# Side-chain swaps in an antibody Fv against an aldehyde-activating protein

The target is the aldehyde-activating protein from Hyphomonadaceae.

Target sequence: MAKGQCLCGALSFEVEGDPLWSAICHCESCRRATSSPFTAFVGFSRDSVRWTGDTPASYAHSEKAERLFCKKCGSQIAYMSNSRTDQIDLYTASFEDPNAFAPTKTAFREEALSFIHAIPNLPDWN

Starting Fv, with heavy (H:) and light (L:) chains each numbered sequentially: VH: EVQLVQSGAEVKKPGESLKISCKGSGYTITYLRIGWVRQMPGKGLEWMGLIYIGNSNTEYSPSFQGQVTISADKSITTAYLQWSSLKASDTAMYYCAREESIDGEPEQSWGQGTLVTVSS VL: DIVMTQTPLSSPVTLGQPASISCRSSQSLVFPFPGDDLSWLQQRPGQPPRLLIYEIPFRASGVPDRFSGSGAGTDFTLKISRVEAEDVGVYYCMQQLNAHRTFGGGTKVEIK

Predicted structure:
Amino acid sequence: MAKGQCLCGALSFEVEGDPLWSAICHCESCRRATSSPFTAFVGFSRDSVRWTGDTPASYAHSEKAERLFCKKCGSQIAYMSNSRTDQIDLYTASFEDPNAFAPTKTAFREEALSFIHAIPNLPDWN
Amino acid sequence: EVQLVQSGAEVKKPGESLKISCKGSGYTITYLRIGWVRQMPGKGLEWMGLIYIGNSNTEYSPSFQGQVTISADKSITTAYLQWSSLKASDTAMYYCAREESIDGEPEQSWGQGTLVTVSS
Amino acid sequence: DIVMTQTPLSSPVTLGQPASISCRSSQSLVFPFPGDDLSWLQQRPGQPPRLLIYEIPFRASGVPDRFSGSGAGTDFTLKISRVEAEDVGVYYCMQQLNAHRTFGGGTKVEIK
């Protein structure tokens, strides 16, 4: 069983069982939804996830999918496709131990920001 | 809503160059992905490639790699399809189409088509 | 590239009767984020193509409910429950799983 939460802790969750997949996403939609240069998701069966705090708020840009977030602090928590109703995609960074879910695949690499490749070689600020 | 307007029909001779355009208008310009599709007379649809207007990244079908150039001018929301040397076999209808994002269908649309006729 | 095989090539139908068009992909179209990424297009005579169905069951804006999409994995079907005169044209399936989109060969629906 793994746990996660939003920034403020009002929205939290528990998951049981093994993830279906773990991946980096480079698509422009995910970048804009999170204001982040890329995102990471862990896919689970919807039956595996239990909300253990506030009920997530939802935003649907269209009929295609919903993005779940904390109403109080705005943290993006999940993406749910309306064509894959058995699955929920949880943001890896929302887990208590995100390193337990290291990505094994990359999606939408053609949309990736070019500076992603420079990250390992950037000098440290501090 | 995104609308796509293509440049007018062209009549050309083999060996001439050509650049046709597809101008988009509507919401969320940075999500605009433009695909190019060929339809030869009496035939089906063939995907040629696409461009992401916001960053000019392109992908080509293997059949069209090196045969055409896809480019964009994001300041006017326009994608281009270009030949350096036309052949008679390039005679076809050419469509542009907006391709969807994972968050939704912002009314996928097709341009009206540009008929290119290449004959001696 | 993913090969899309459509059947039949031609579907002559009596007005008011159903039509069914099959599309088969050379590999699974399952993708984690949007799911199966299969669309159906309609091209009426002398017109550009238009989107009918996306991501399997979803109808595009303005598409009548007599059009329905179904399927999963490698096998997909477009159905027209009652063919009307305005439905004459060529129908294409299209995969959008990767950047190298491919189309089926097309199915001509016509009134007999």
């Amino acid at each position: 069983m793994a746990k996660g939460q939003c920034l403020c802790g009002a929205l939290s969750f528990e998951v049981e069982g093994d993830p279906l997949w773990s991946a980096i996403c480079h698509c422009e939609s995910c970048r804009r939804a999170t204001s982040s240069p890329f995102t990471a998701f862990v896919g689970f069966s919807r039956d595996s996830v239990r909300w253990t705090g506030d009920t997530p708020a939802s935003y649907a840009h269209s009929e295609k999918a919903e993005r779940l977030f904390c109403k109080k602090c705005g943290s993006q928590i999940a993406y749910m496709s309306n064509s894959r109703t058995d699955q929920i995609d949880l943001y890896t960074a929302s887990f208590e131990d995100p390193n337990a879910f290291a990505p094994t695949k990359t999606a939408f690499r053609e949309e990736a920001l070019s500076f992603i490749h420079a990250i390992p070689n950037l000098p440290d600020w501090n | 809503e995104v609308q796509l307007v293509q440049s007018g029909a062209e009549v050309k001779k083999p060996g001439e160059s050509l650049k046709i355009s597809c101008k988009g208008s509507g919401y969320t310009i940075t999500y605009l992905r433009i695909g190019w599709v060929r339809q030869m007379p009496g035939k089906g649809l063939e995907w040629m490639g696409l461009i992401y207007i916001g960053n000019s990244n392109t992908e080509y079908s293997p059949s069209f790699q090196g045969q055409v150039t896809i480019s964009a001018d994001k300041s006017i929301t326009t994608a281009y399809l270009q030949w350096s040397s036309l052949k008679a076999s390039d005679t076809a209808m050419y469509y542009c189409a907006r391709e969807e994002s994972i968050d939704g269908e912002p009314e996928q649309s097709w341009g009206q088509g540009t008929l290119v006729t290449v004959s001696s | 590239d993913i090969v899309m095989t459509q059947t039949p090539l031609s579907s002559p139908v009596t007005l008011g009767q159903p039509a069914s068009i099959s599309c088969r992909s050379s590999q699974s179209l399952v993708f984690p984020f949007p799911g199966d990424d299969l669309s159906w297009l309609q091209q009426r005579p002398g017109q550009p193509p238009r989107l009918l169905i996306y991501e399997i069951p979803f109808r595009a804006s303005g598409v009548p409910d007599r059009f329905s999409g179904s399927g999963a994995g490698t096998d997909f079907t477009l159905k027209i429950s009652r063919v009307e005169a305005e439905d004459v044209g060529v129908y294409y399936c299209m995969q959008q799983l990767n950047a190298h989109r491919t189309f089926g060969g097309g199915t001509k629906v016509e009134i007999k």

All structures and binding effects described here come from computation rather than experiment.

## CDR-H1 and CDR-L1

The first mutant swaps H:Tyr31 to Lys in CDR-H1, and predicted binding is essentially unchanged. The tyrosine lies against Glu28, Ser29 and Arg32 of a target helix, whereas the lysine rests only on Glu28. H:Thr30 loses its hydrogen bond to that glutamate, but gains elsewhere, including a salt bridge from H:Arg33 to target Glu110, may compensate. The starting design remains the incumbent, the best design so far.

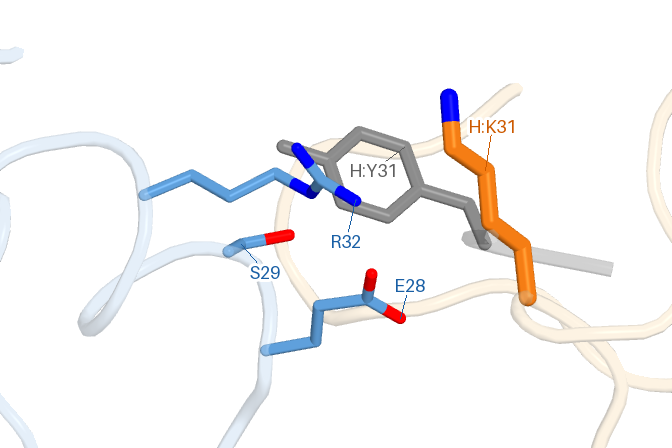
H:Tyr31 to Lys, with the old side chain in gray, the new one in orange and target Glu28, Ser29 and Arg32 in blue. Only one of the repeated predictions is pictured each time, with dashes for its possible hydrogen bonds; the text counts only contacts that most of the models share.

Swapping L:Pro34 to His in CDR-L1 leaves the ranking about level. The proline only grazes target Ser81 and Arg84. With histidine, the binder backbone hydrogen-bonds to target Arg84 and, through L:Gly35, to Ser83, while heavy-chain contacts with target Glu28 and His61 lapse. The swap is not retained.

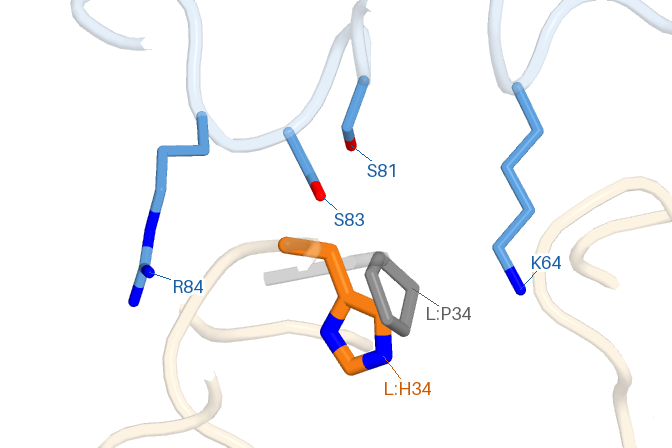
L:Pro34 to His, beside target Lys64, Ser81, Ser83 and Arg84.

## CDR-H3 and the charged contacts

H:Ile102 to Asp and H:Asp103 to Asn in CDR-H3, combined with L:Phe33 to Ala in CDR-L1, give a large predicted loss. In the incumbent, H:Ile102 sits against target Cys27, Tyr79 and Phe108, and H:Asp103 forms a salt bridge with target Arg67. L:Phe33 covers a hydrophobic target patch that includes Trp21, Phe41 and Phe108. The mutant cannot be placed reliably on the target and is discarded. A carboxylate in a nonpolar site, a neutralized salt bridge and a missing ring could each be costly, but their effects cannot be separated.

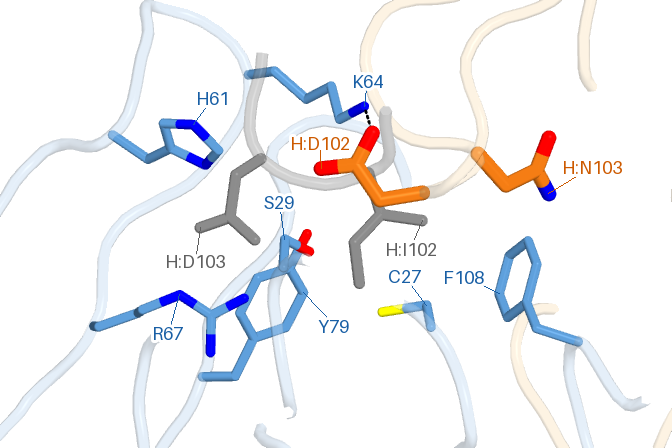
H:Ile102 to Asp and H:Asp103 to Asn, with target residues including Cys27, Arg67, Tyr79 and Phe108.

With H:Glu100 to Trp in CDR-H3, the design ranks about the same as the incumbent. The glutamate pairs with target Lys64, while the tryptophan finds no lasting partner. That salt bridge appears dispensable, perhaps because L:Glu55 also pairs with the lysine, or because H:Arg33 gains a salt bridge to target Glu110. The incumbent stands.

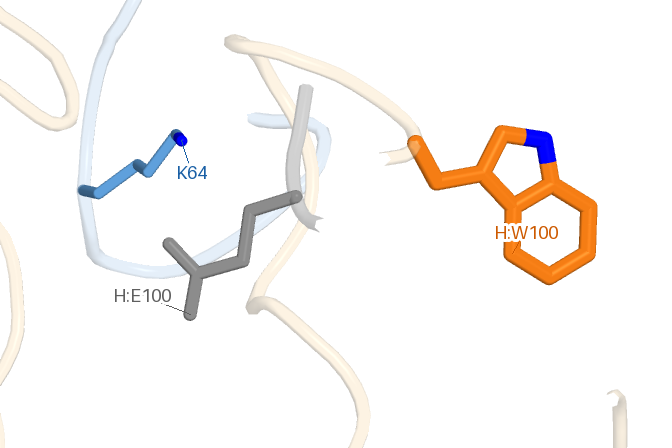
H:Glu100 to Trp, near target Lys64.

A mutant carrying H:Arg33 to His in CDR-H1, H:Asp103 to Thr in CDR-H3 and L:Tyr54 to Phe in the framework ranks far worse. The original arginine and aspartate form salt bridges with target Glu111 and Arg67, respectively, and the tyrosine only brushes target Glu63. No dependable bound structure emerges, and the swaps are dropped. Lost charge pairing is a plausible cause. Both mutants that replace H:Asp103 fare badly, although neither isolates it.

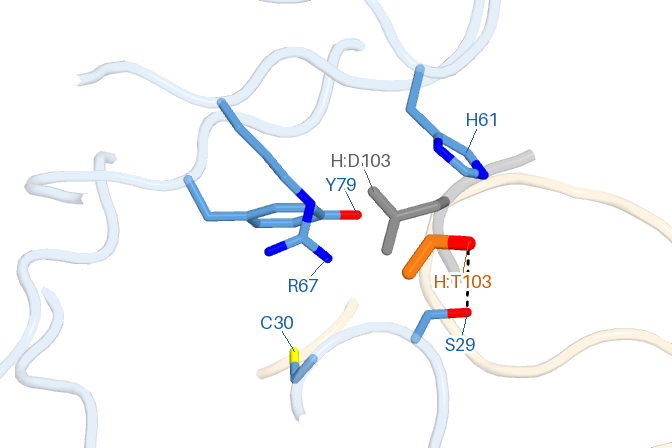
H:Asp103 to Thr, with target Ser29, Cys30, His61, Arg67 and Tyr79.

## The target's Glu28 helix and Trp21 strand

Predicted binding is about unchanged by H:Tyr31 to Phe in CDR-H1. Without the hydroxyl, the ring's packing against target Glu28, Ser29 and Arg32 fades to a light touch. Since lysine is also tolerated, close packing here seems to contribute little. Tyrosine stays.

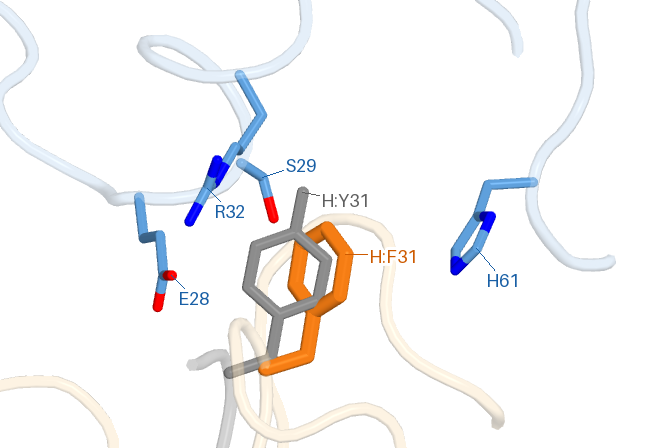
H:Tyr31 to Phe, beside target Glu28, Ser29, Arg32 and His61.

The adjacent swap, H:Thr30 to Gly, brings no clear predicted gain or loss. Threonine hydrogen-bonds to target Glu28 and Arg32, which glycine scarcely reaches, and the backbone of L:Pro32 picks up a bond to target Arg84. Polar groups can bond to water instead of each other, which may explain why the threonine's bonds are worth so little. The swap is not carried forward.

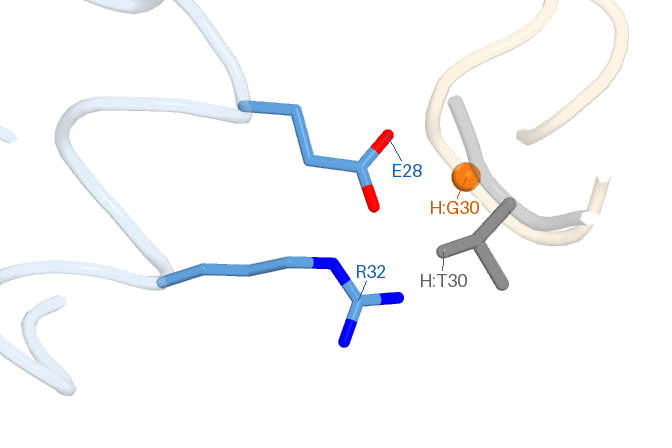
H:Thr30 to Gly, with target Glu28 and Arg32.

In CDR-L1, L:Pro32 to Leu is expected to enhance affinity. The proline rests on target Trp21 and makes a backbone hydrogen bond to Gln87. Leucine keeps these contacts, adding a backbone bond to Trp21 and packing against Gln87. Replacing proline frees a backbone NH and here supplies a longer nonpolar side chain, either of which could improve the fit against these target strands. H:Asn55 also gains a bond to the backbone of target Glu110. This mutant becomes the incumbent.

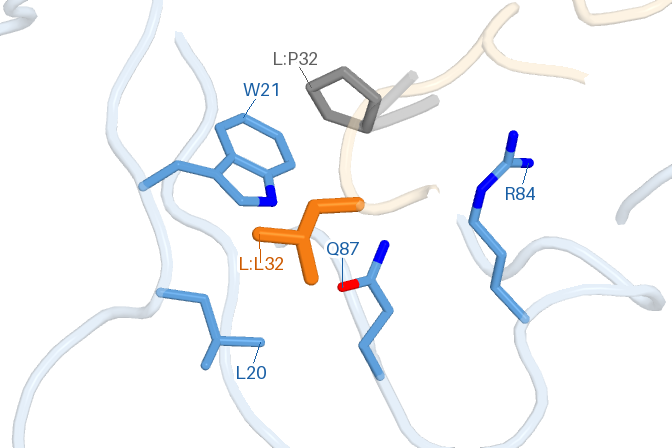
L:Pro32 to Leu, with target Leu20, Trp21, Arg84 and Gln87.

## CDR-H2, CDR-H3 and the light-chain loops

Together, H:Tyr52 to His in CDR-H2, H:Pro106 to Arg in CDR-H3 and L:Phe58 to His in CDR-L2 rank far lower than the incumbent. Before the swaps, the tyrosine hydrogen-bonds to target Glu28 and lies against Glu110 and Glu111. The phenylalanine covers target Asn82 and Ser83, and the proline has no persistent contact. The mutant's placement is too uncertain to supply new contacts. Smaller, more polar rings may pack less well, and arginine may disturb the loop, but no single swap can be blamed. None is kept.

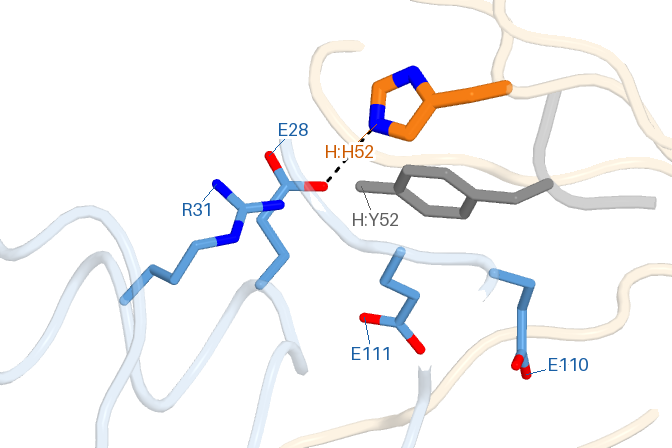
H:Tyr52 to His, with target Glu28, Arg31, Glu110 and Glu111.

H:Ile102 to Phe in CDR-H3 reduces predicted binding. The ring retains isoleucine's packing against target Cys27, Tyr79 and Phe108 and also reaches Cys30, but the backbone hydrogen bond moves from target Tyr79 to Lys64. Nearby, H:Asp103 loses contact with target His61, and H:Gly104 loses its bond to target Ser62. The rigid ring may fit only at the expense of the surrounding loop. The incumbent is unchanged.

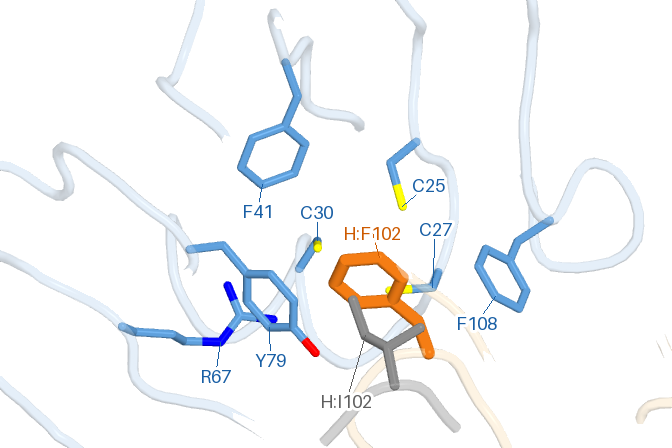
H:Ile102 to Phe, among target residues including Cys27, Cys30, Tyr79 and Phe108.

The CDR-L3 swap L:Ala99 to Ile ranks worse. Alanine has no stable target contact in the incumbent, whereas isoleucine presses against target Glu110. The added contact does not explain the decline, though a bulky nonpolar group might hinder hydration of the carboxylate. Alanine is retained.

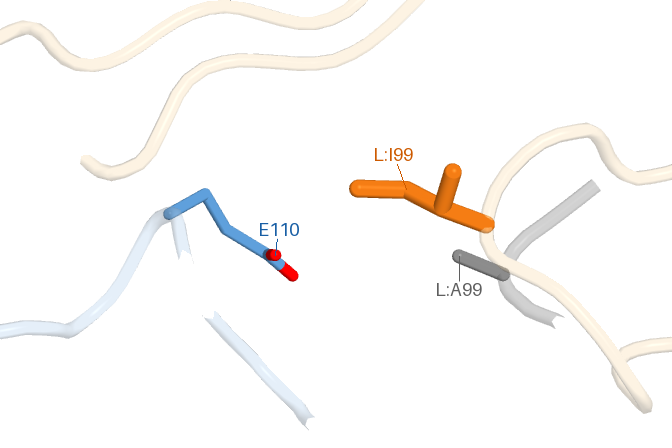
L:Ala99 to Ile, beside target Glu110.

Changing H:Gly104 to Gln in CDR-H3 is expected to reduce affinity. Glycine makes a backbone hydrogen bond to target Ser62, while glutamine merely skims His61, Ser62 and Lys64. H:Glu105 now leans on target Ser62 and comes close to the like charge of Glu63. The loop may need a backbone shape that glycine adopts more easily, and the swap is set aside.

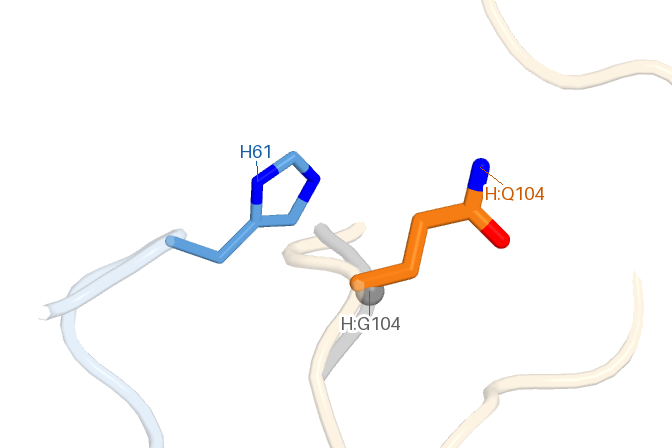
H:Gly104 to Gln, near target His61.

H:Asn57 to Ser in CDR-H2 produces a large predicted loss. Asparagine lies against target Glu110 and hydrogen-bonds to its backbone. The shorter serine may be unable to span that gap, although the mutant yields no trustworthy complex in which to check. As a lone swap, it points to H:Asn57 as a sensitive position, and asparagine stays.

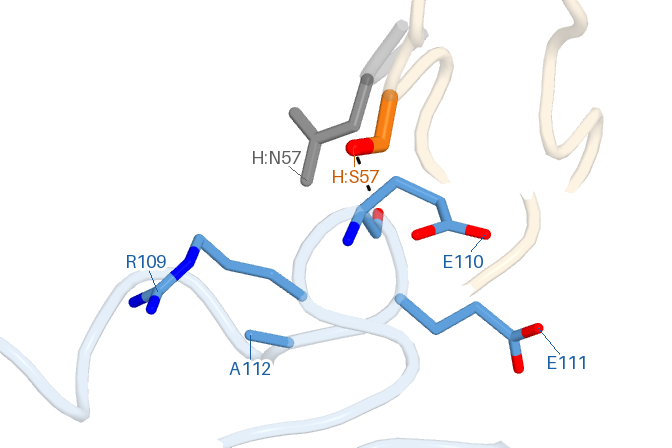
H:Asn57 to Ser, with target Arg109, Glu110, Glu111 and Ala112.

When H:Tyr52 to Val in CDR-H2 is combined with H:Ile102 to Lys and H:Glu105 to Pro in CDR-H3, predicted binding is improved. Valine preserves the packing against target Glu110 and Glu111 but gives up the hydrogen bond to Glu28. Lysine keeps isoleucine's contacts, including the backbone bond to target Tyr79, and adds Cys30, despite bringing its charge near target Arg67. Its flexible methylene chain may serve as a nonpolar filler in a way that a short aspartate or rigid phenylalanine cannot.

H:Pro105 just touches target Ser62, where the glutamate had no steady partner, and H:Pro106 now meets target Glu63. Stiffening the loop and removing a negative charge near Glu63 could both help. The credit cannot be divided, and all three swaps enter the incumbent.

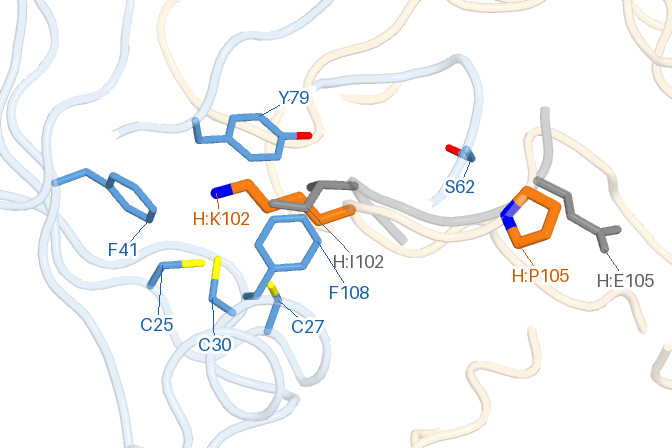
H:Ile102 to Lys and H:Glu105 to Pro, with target residues including Cys27, Cys30, Ser62, Tyr79 and Phe108.

## The target loops around Arg84 and Glu63

The mutant with L:Pro34 to Tyr in CDR-L1 ranks higher. In the incumbent, the proline rests against target Trp21, whereas tyrosine makes a backbone hydrogen bond to target Arg84. Neighboring rings also resettle: L:Phe31 reaches target Phe108, and L:Phe33 trades target Ala23 for Cys25 and Phe41. Histidine made the same backbone bond without benefit, so the predicted gain may owe more to this repacking or to the swaps adopted since then. Tyrosine is carried forward.

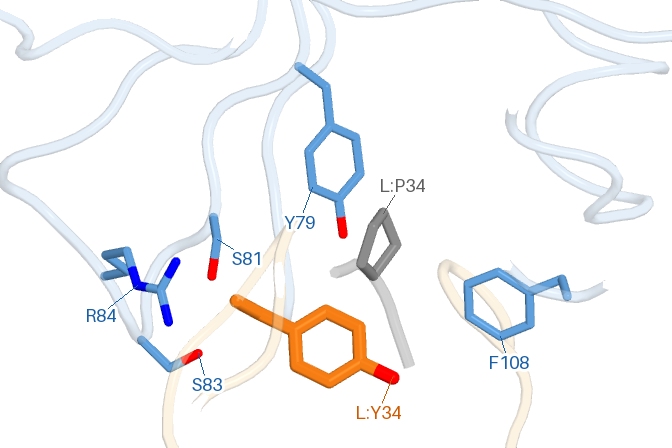
L:Pro34 to Tyr, with the old binder laid onto the new pose and target Tyr79, Ser81, Ser83, Arg84 and Phe108 drawn.

For H:Pro106 to Gly in CDR-H3, the result is a predicted loss. Proline sits against target Glu63, while glycine holds no steady contact, and H:Asp103 loses its backbone bond to target Ser29. The proline ring probably provides both a packing surface and a restraint on the loop. The swap is rejected.

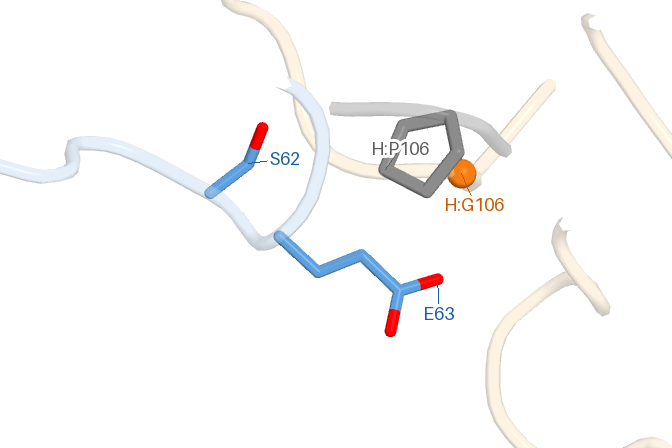
H:Pro106 to Gly, beside target Ser62 and Glu63.

## The interface as a whole

The best design carries H:Tyr52 to Val, H:Ile102 to Lys, H:Glu105 to Pro, L:Pro32 to Leu and L:Pro34 to Tyr. It ranks far better than the start, and its interface is predicted with moderate confidence.

Final sequence: VH: EVQLVQSGAEVKKPGESLKISCKGSGYTITYLRIGWVRQMPGKGLEWMGLIVIGNSNTEYSPSFQGQVTISADKSITTAYLQWSSLKASDTAMYYCAREESKDGPPEQSWGQGTLVTVSS VL: DIVMTQTPLSSPVTLGQPASISCRSSQSLVFLFYGDDLSWLQQRPGQPPRLLIYEIPFRASGVPDRFSGSGAGTDFTLKISRVEAEDVGVYYCMQQLNAHRTFGGGTKVEIK

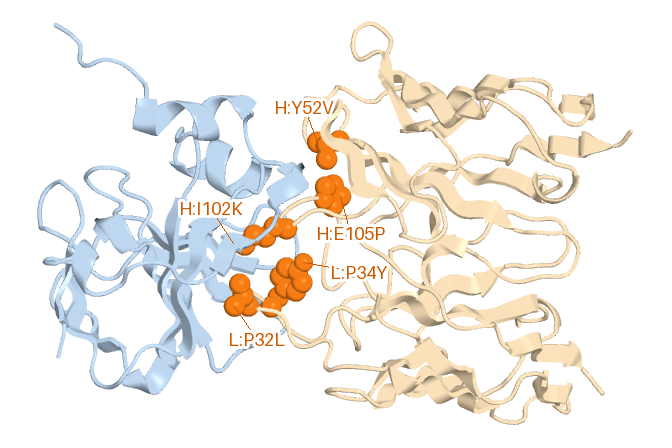
The whole final complex, with the target in pale blue, the binder in pale orange and side chains that differ from the start as orange spheres.

The predictions favor a CDR-L1 that covers target Trp21, Phe41 and Phe108 with nonpolar side chains, here L:Phe31, L:Leu32 and L:Phe33, while its backbone bonds to target Trp21, Ser83, Arg84 and Gln87. L:Leu32 and L:Tyr34 are each supported by a lone swap.

In CDR-H3, they favor an aliphatic stretch, as in H:Ile102 or H:Lys102, against target Cys27, Tyr79 and Phe108, with H:Gly104 and H:Pro106 beside target Ser62 and Glu63. Around target Glu110, they favor the amide of H:Asn57. The salt bridges from H:Asp103 to target Arg67 and from H:Arg33 to target Glu110 and Glu111 also look worth keeping, although these binder residues, like L:Phe33, are changed only in combination.

H:Thr30, H:Tyr31 and H:Glu100 tolerate the swaps tried. The predictions disfavor shortening H:Asn57 to serine, putting a bulky ring in place of H:Lys102, enlarging H:Gly104 or L:Ala99, loosening the loop at H:Pro106, and stripping away central packing and charge pairs together.